Mutations in a nanobody directed at a sigma-70 region 2 protein

A helical valine, modelled against three nanobody side chains at once, marked this site on the RNA polymerase sigma-70 region 2 domain-containing protein of Deinococcus cellulosilyticus. All structures and binding effects described here were computed, and however reasonable they appear, none was measured.

Target sequence: MWQVKTKNTIEMNNPHVLDLQYLHATYGSKVLTLATLLVGDKQVAEELMVNTFVEVHQKWHTFDPQQQDIQTFILQVTHRLCLKYLSQQRERPTLQVKWDAKQGRFVKNPS

Starting nanobody: EVQLVESGGGVVQPGGSLRLSCVASRITVSIDIMAWYRQTPGNQRDWLATIFSGGITFYADSVKGRFTVSRDNAKNTVYLQMNSLRPEDTALYYCRDVNTDYWGQGTLVTVSS

This is the structural model for those sequences.
Amino acid sequence: MWQVKTKNTIEMNNPHVLDLQYLHATYGSKVLTLATLLVGDKQVAEELMVNTFVEVHQKWHTFDPQQQDIQTFILQVTHRLCLKYLSQQRERPTLQVKWDAKQGRFVKNPS
Amino acid sequence: EVQLVESGGGVVQPGGSLRLSCVASRITVSIDIMAWYRQTPGNQRDWLATIFSGGITFYADSVKGRFTVSRDNAKNTVYLQMNSLRPEDTALYYCRDVNTDYWGQGTLVTVSS
Repeated sequence: MWQVKTKNTIEMNNPHVLDLQYLHATYGSKVLTLATLLVGDKQVAEELMVNTFVEVHQKWHTFDPQQQDIQTFILQVTHRLCLKYLSQQRERPTLQVKWDAKQGRFVKNPS
Repeated sequence: EVQLVESGGGVVQPGGSLRLSCVASRITVSIDIMAWYRQTPGNQRDWLATIFSGGITFYADSVKGRFTVSRDNAKNTVYLQMNSLRPEDTALYYCRDVNTDYWGQGTLVTVSS
């Protein structure tokens, strides 16, 4: 596990330095609350919360704190990911295997 | 193009442990963000854990404290250490390269007395 830099060590003097642990600690509950409200499933909302911070990590170079506050940036990512998930619900594939109690293992579903 | 191969699945008794591996190949750069999922018949894939190249990790509440994800960047490998296994952990386990959205074929874990 990483040593996590805190707000009190480095980021106070460098506003463009990404600190995912700090952002998750600060905004994670708001992200999870929004995702849970939109999608209704706690397990899915947890994944969408982490995917929000994945996208924040990937797109950090595009964030300009003089044009947009960080909370709005993060919650807009959350909202978009939740809407994408909801739009894909009809098309999500199911697992193509089934449990075979006789063999004690998963086997391919014949259909 | 990235290719992911999971291994380490098998049959284990309740309370036991397994370590899964996911080796990434056919890449020109180190893996950045890797995730583990599992899936049971008739259900969507459940997210379990994500690890970034710098080592920061996130876990689903259902496995926090029992599962640990780690990485060996020199080998382009991520691991999932699964402890205190329960019958409900029986599933097909996948790794995923989050940036490319490539998935491995899965490795089967069966927890049965």

Numbering is sequential along each chain and follows no antibody scheme. In the starting design, binder Trp47, Thr50 and Phe58 met that valine, target Val50, while binder Ile33 and Phe52 lay against target Val54 and His57. All mutations were in the binder, each made on the best design so far.

Variant 1. D101K, in CDR3, was strongly disfavored by the calculation. Binder Asp101 had made no steady target contact, yet with lysine the complex could not be modelled confidently. The contacts did not explain this.

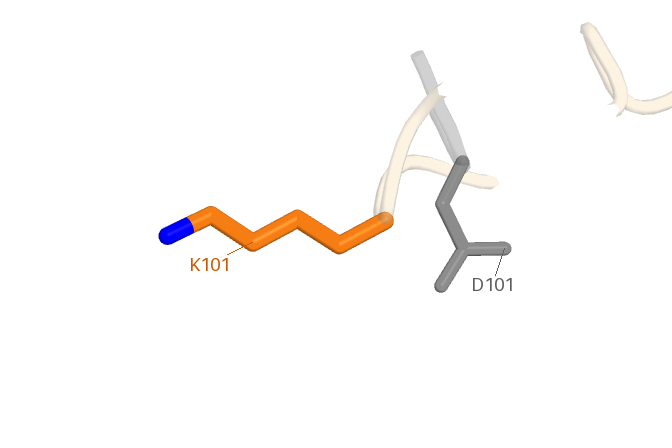
D101K overlaid on the earlier pose, with the old side chain gray, the new one orange and no target residue (blue in other close-ups) near enough to draw. In every panel, a dashed line is a polar contact in that particular model; the text counts only contacts that most of the models share.

Variant 2. I33D in CDR1 with F58Y in CDR2 was predicted to be harmful. Binder Asp33 kept target Val54 but lost His57, while binder Tyr58 retained the contacts with target His24 and Val50. Smaller rearrangements occurred elsewhere. A carboxylate beside valine may have been costly, but neither mutation was tested alone.

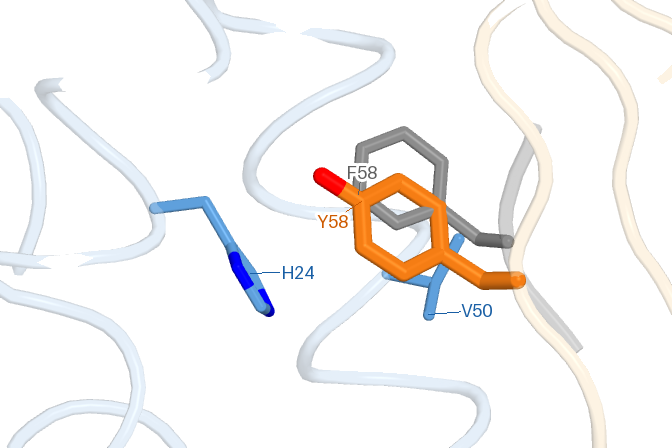
F58Y with target His24 and Val50.

Variant 3. With F58R, predicted affinity was far lower. The phenylalanine had rested on target His24 and Val50, and arginine yielded no reliable pose. This largely nonpolar spot probably offered nothing to compensate a buried charge.

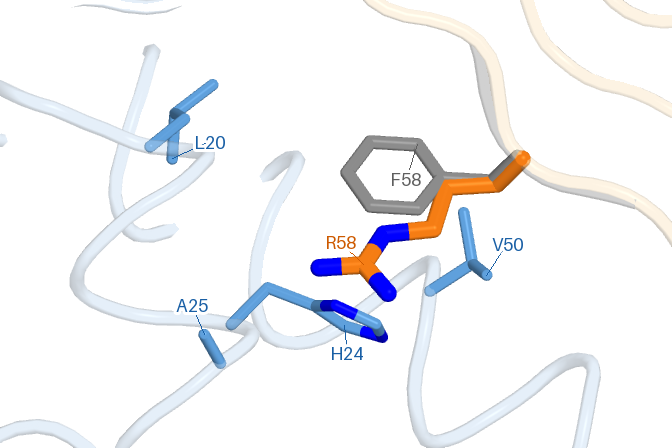
F58R overlaid on the earlier pose, with target Leu20, His24, Ala25 and Val50.

Variant 4. I56F, in CDR2, was expected to enhance affinity and was carried forward. Isoleucine had touched only target Gln21, whereas phenylalanine also reached Leu20. The broader ring presumably covered more hydrophobic surface.

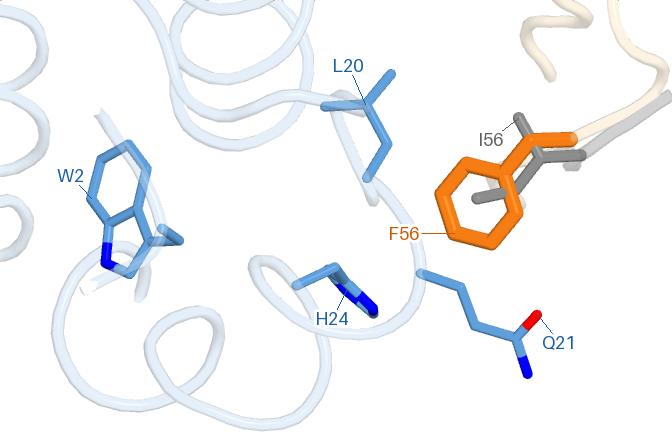
I56F with target Leu20, Gln21 and His24.

Variant 5. F58L was strongly favored by the calculation and joined I56F in the best design so far. Leucine kept target His24 and Val50 but gave up Phe53, which the ring had touched in the preceding design. Binder Val98 also gained contact with target Val54. The smaller nonpolar side chain may have let the two surfaces settle together better.

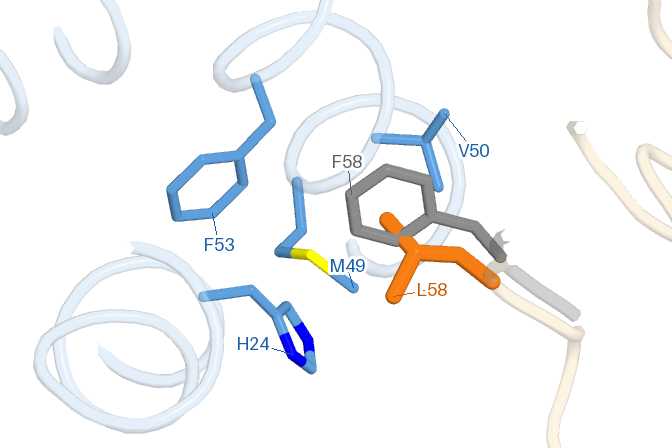
F58L with target His24, Met49, Val50 and Phe53.

Variant 6. F52Y, in CDR2, was predicted to be very harmful. Binder Phe52 had sat among target Leu20, Phe53, Val54 and His57, and adding a hydroxyl left no dependable model of the complex. The pocket may have lacked room or a hydrogen-bond partner for it.

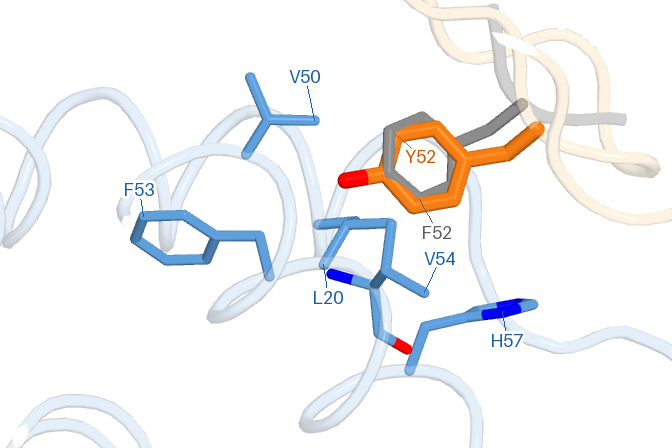
F52Y with target Leu20, Val50, Phe53, Val54 and His57.

Variant 7. Together, F56H and L58Y were expected to reduce affinity greatly. Binder His56 formed a hydrogen bond with target Gln21 but lost the ring's contacts with Leu20 and His24. Binder Tyr58 touched target His24 and Val50, as leucine had. Lost nonpolar coverage and renewed bulk at position 58 could both have contributed.

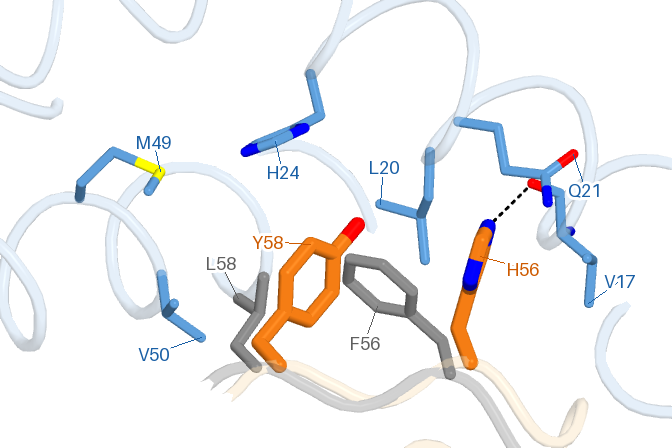
F56H and L58Y with target Leu20, Gln21, His24 and Val50.

Variant 8. The calculation strongly disfavored F52M. Methionine still reached target Leu20 and Val54, but not Phe53 or His57. Binder Asp32 and Ile33 also lost target His57, and binder Val98 lost target Val54. A flexible chain apparently could not replace the flat ring in supporting these neighboring contacts.

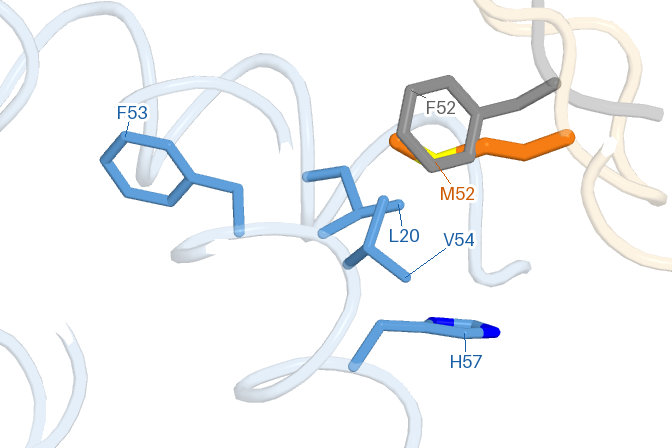
F52M with target Leu20, Phe53, Val54 and His57.

Variant 9. D32G in CDR1 with N99Y in CDR3 left predicted affinity about the same, and the pair was not kept. Glycine removed the hydrogen bond from binder Asp32 to target His57, but binder Tyr99 supplied another. The tyrosine also lay against target Gln58, to which asparagine had been hydrogen bonded. Gains and losses may have cancelled.

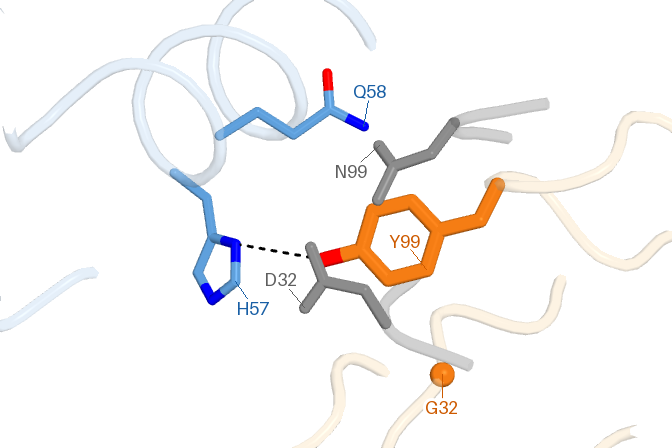
D32G and N99Y with target His57 and Gln58.

Variant 10. N99L combined with D101K was predicted to be helpful, and both entered the best design so far. Binder Leu99 traded the hydrogen bond with target Gln58 for packing against it. Binder Lys101 came near the like charge of target Lys84, and binder Asp32 lost its bond to target His57. Leucine seemed the likelier source of the gain, although this comparison could not separate the two mutations.

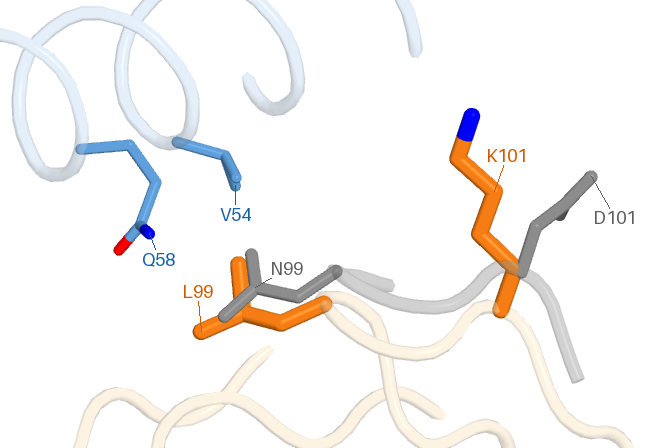
N99L and D101K with target Val54 and Gln58.

Variant 11. Predicted affinity was much lower after the reversion L99N, even though the hydrogen bond to target Gln58 returned. This isolated leucine as important when binder Lys101 was present, consistent with variant 1. An exposed hydrogen bond competes with water and may have been worth less than nonpolar packing.

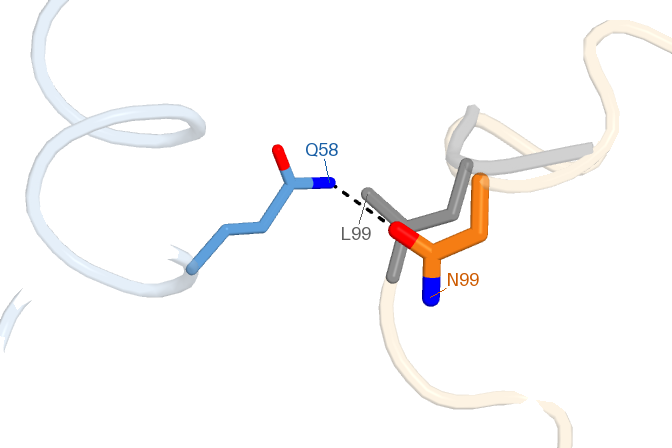
L99N with target Gln58, the previous binder overlaid on the new pose.

Variant 12. F56H, this time alone, was predicted to be highly harmful. The nanobody adopted a different pose, with histidine against target Leu18, Leu20 and His57 instead of Leu20, Gln21 and His24. As in variant 7, the smaller, more polar ring appeared to be a poor substitute for phenylalanine.

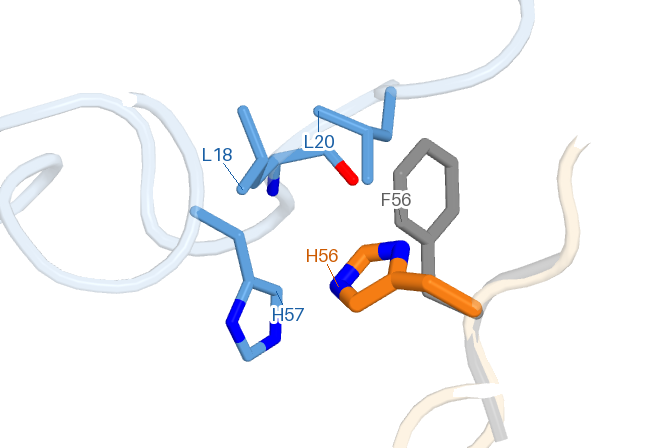
F56H with target Leu18, Leu20 and His57, the previous binder overlaid on the new pose.

Variant 13. D32K was predicted to be harmless but brought no clear gain, so aspartate stayed. Neither side chain held a steady target contact in this background, which probably explained the indifference to charge reversal.

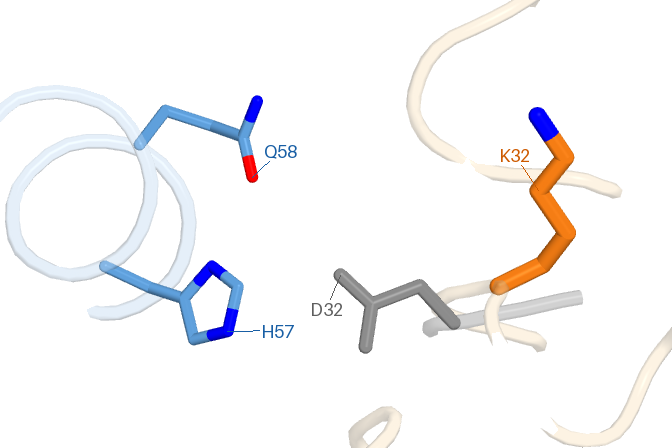
D32K with target His57 and Gln58.

Variant 14. D32N with F52A was expected to reduce affinity sharply. No trustworthy pose emerged. Binder Asp32 had lacked steady contacts, whereas binder Phe52 had covered target Leu20 and Val54. Removal of the ring was the more probable cause, given variants 8 and 13, but was not isolated.

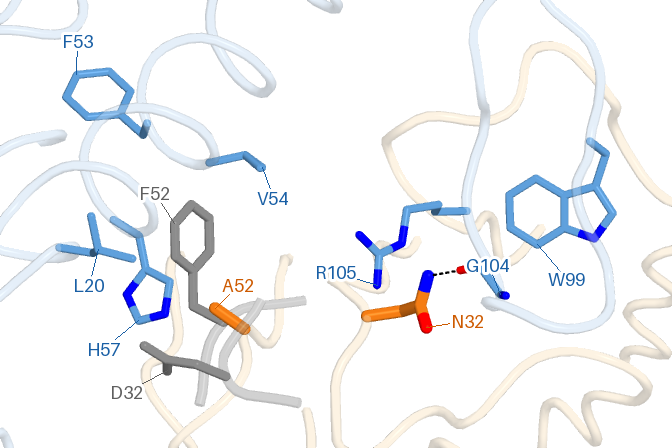
D32N and F52A with target Leu20, Phe53, Val54 and His57.

Variant 15. L99F was disfavored by the calculation. Phenylalanine lay against target Gln58 just as leucine had, so the contacts did not account for the loss. The rigid ring may simply have fitted less well.

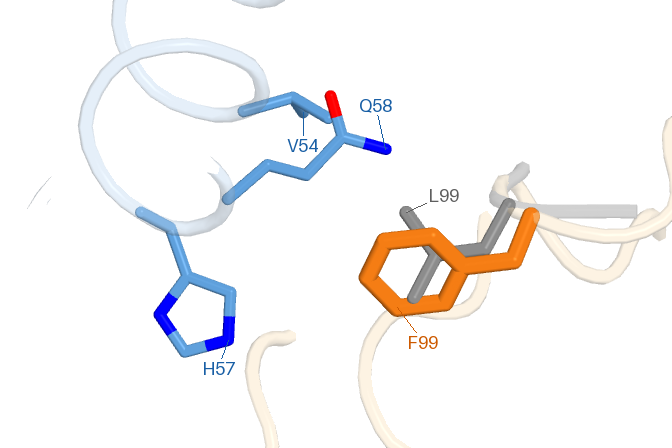
L99F with target Val54, His57 and Gln58.

Variant 16. F52L with L58M gave far lower predicted affinity. Binder Phe52 had touched target Leu20 and Val54, and binder Leu58 target His24 and Val50, but the double mutant could not be placed with confidence. Both replacements were hydrophobic, suggesting that shape also mattered, though their separate effects remained unknown.

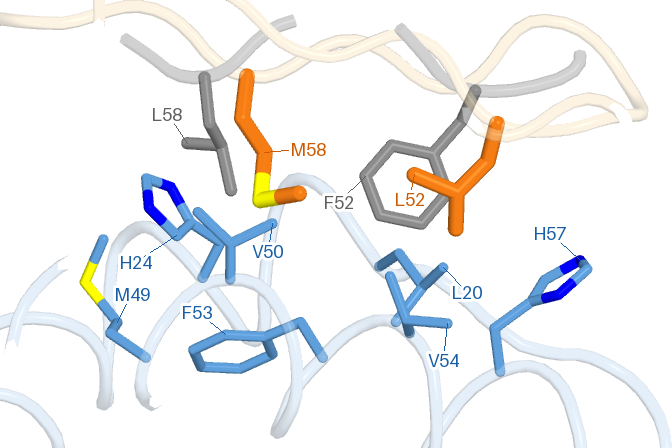
F52L and L58M with target Leu20, His24, Val50, Phe53, Val54 and His57.

The best design overall was variant 10, carrying I56F, F58L, N99L and D101K. Its interface was modelled confidently, and it was strongly favored over the starting design.

Final nanobody: EVQLVESGGGVVQPGGSLRLSCVASRITVSIDIMAWYRQTPGNQRDWLATIFSGGFTLYADSVKGRFTVSRDNAKNTVYLQMNSLRPEDTALYYCRDVLTKYWGQGTLVTVSS

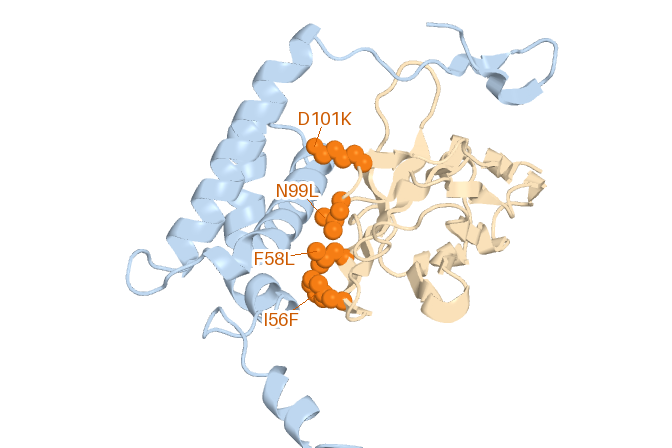
The final complex, with the target pale blue, the binder pale orange and side chains that differ from the start as orange spheres.

The predictions favored well-fitted nonpolar side chains on this helical face. In the binder, these were Phe52 on target Leu20 and Val54, Phe56 on target Leu20, Gln21 and His24, Leu58 on target His24 and Val50, and Leu99 on target Gln58. Around them, binder Ile33 and Val98 covered target Val54, and binder Trp47 and Thr50 covered target Val50. Polar framework contacts, never varied, linked binder Tyr37 to target Glu47, binder Gln44 to target Gln89 and Arg92, and binder Asp61 to target Lys42. Binder position 32 tolerated either charge, and Lys101 showed no benefit of its own.

The calculations argued against replacing binder Phe52, even with tyrosine or methionine, and against histidine at binder position 56, arginine or an aromatic ring at 58, and phenylalanine at 99. They also disfavored exchanging the packing of binder Leu99 for the hydrogen bond of asparagine, at least alongside Lys101.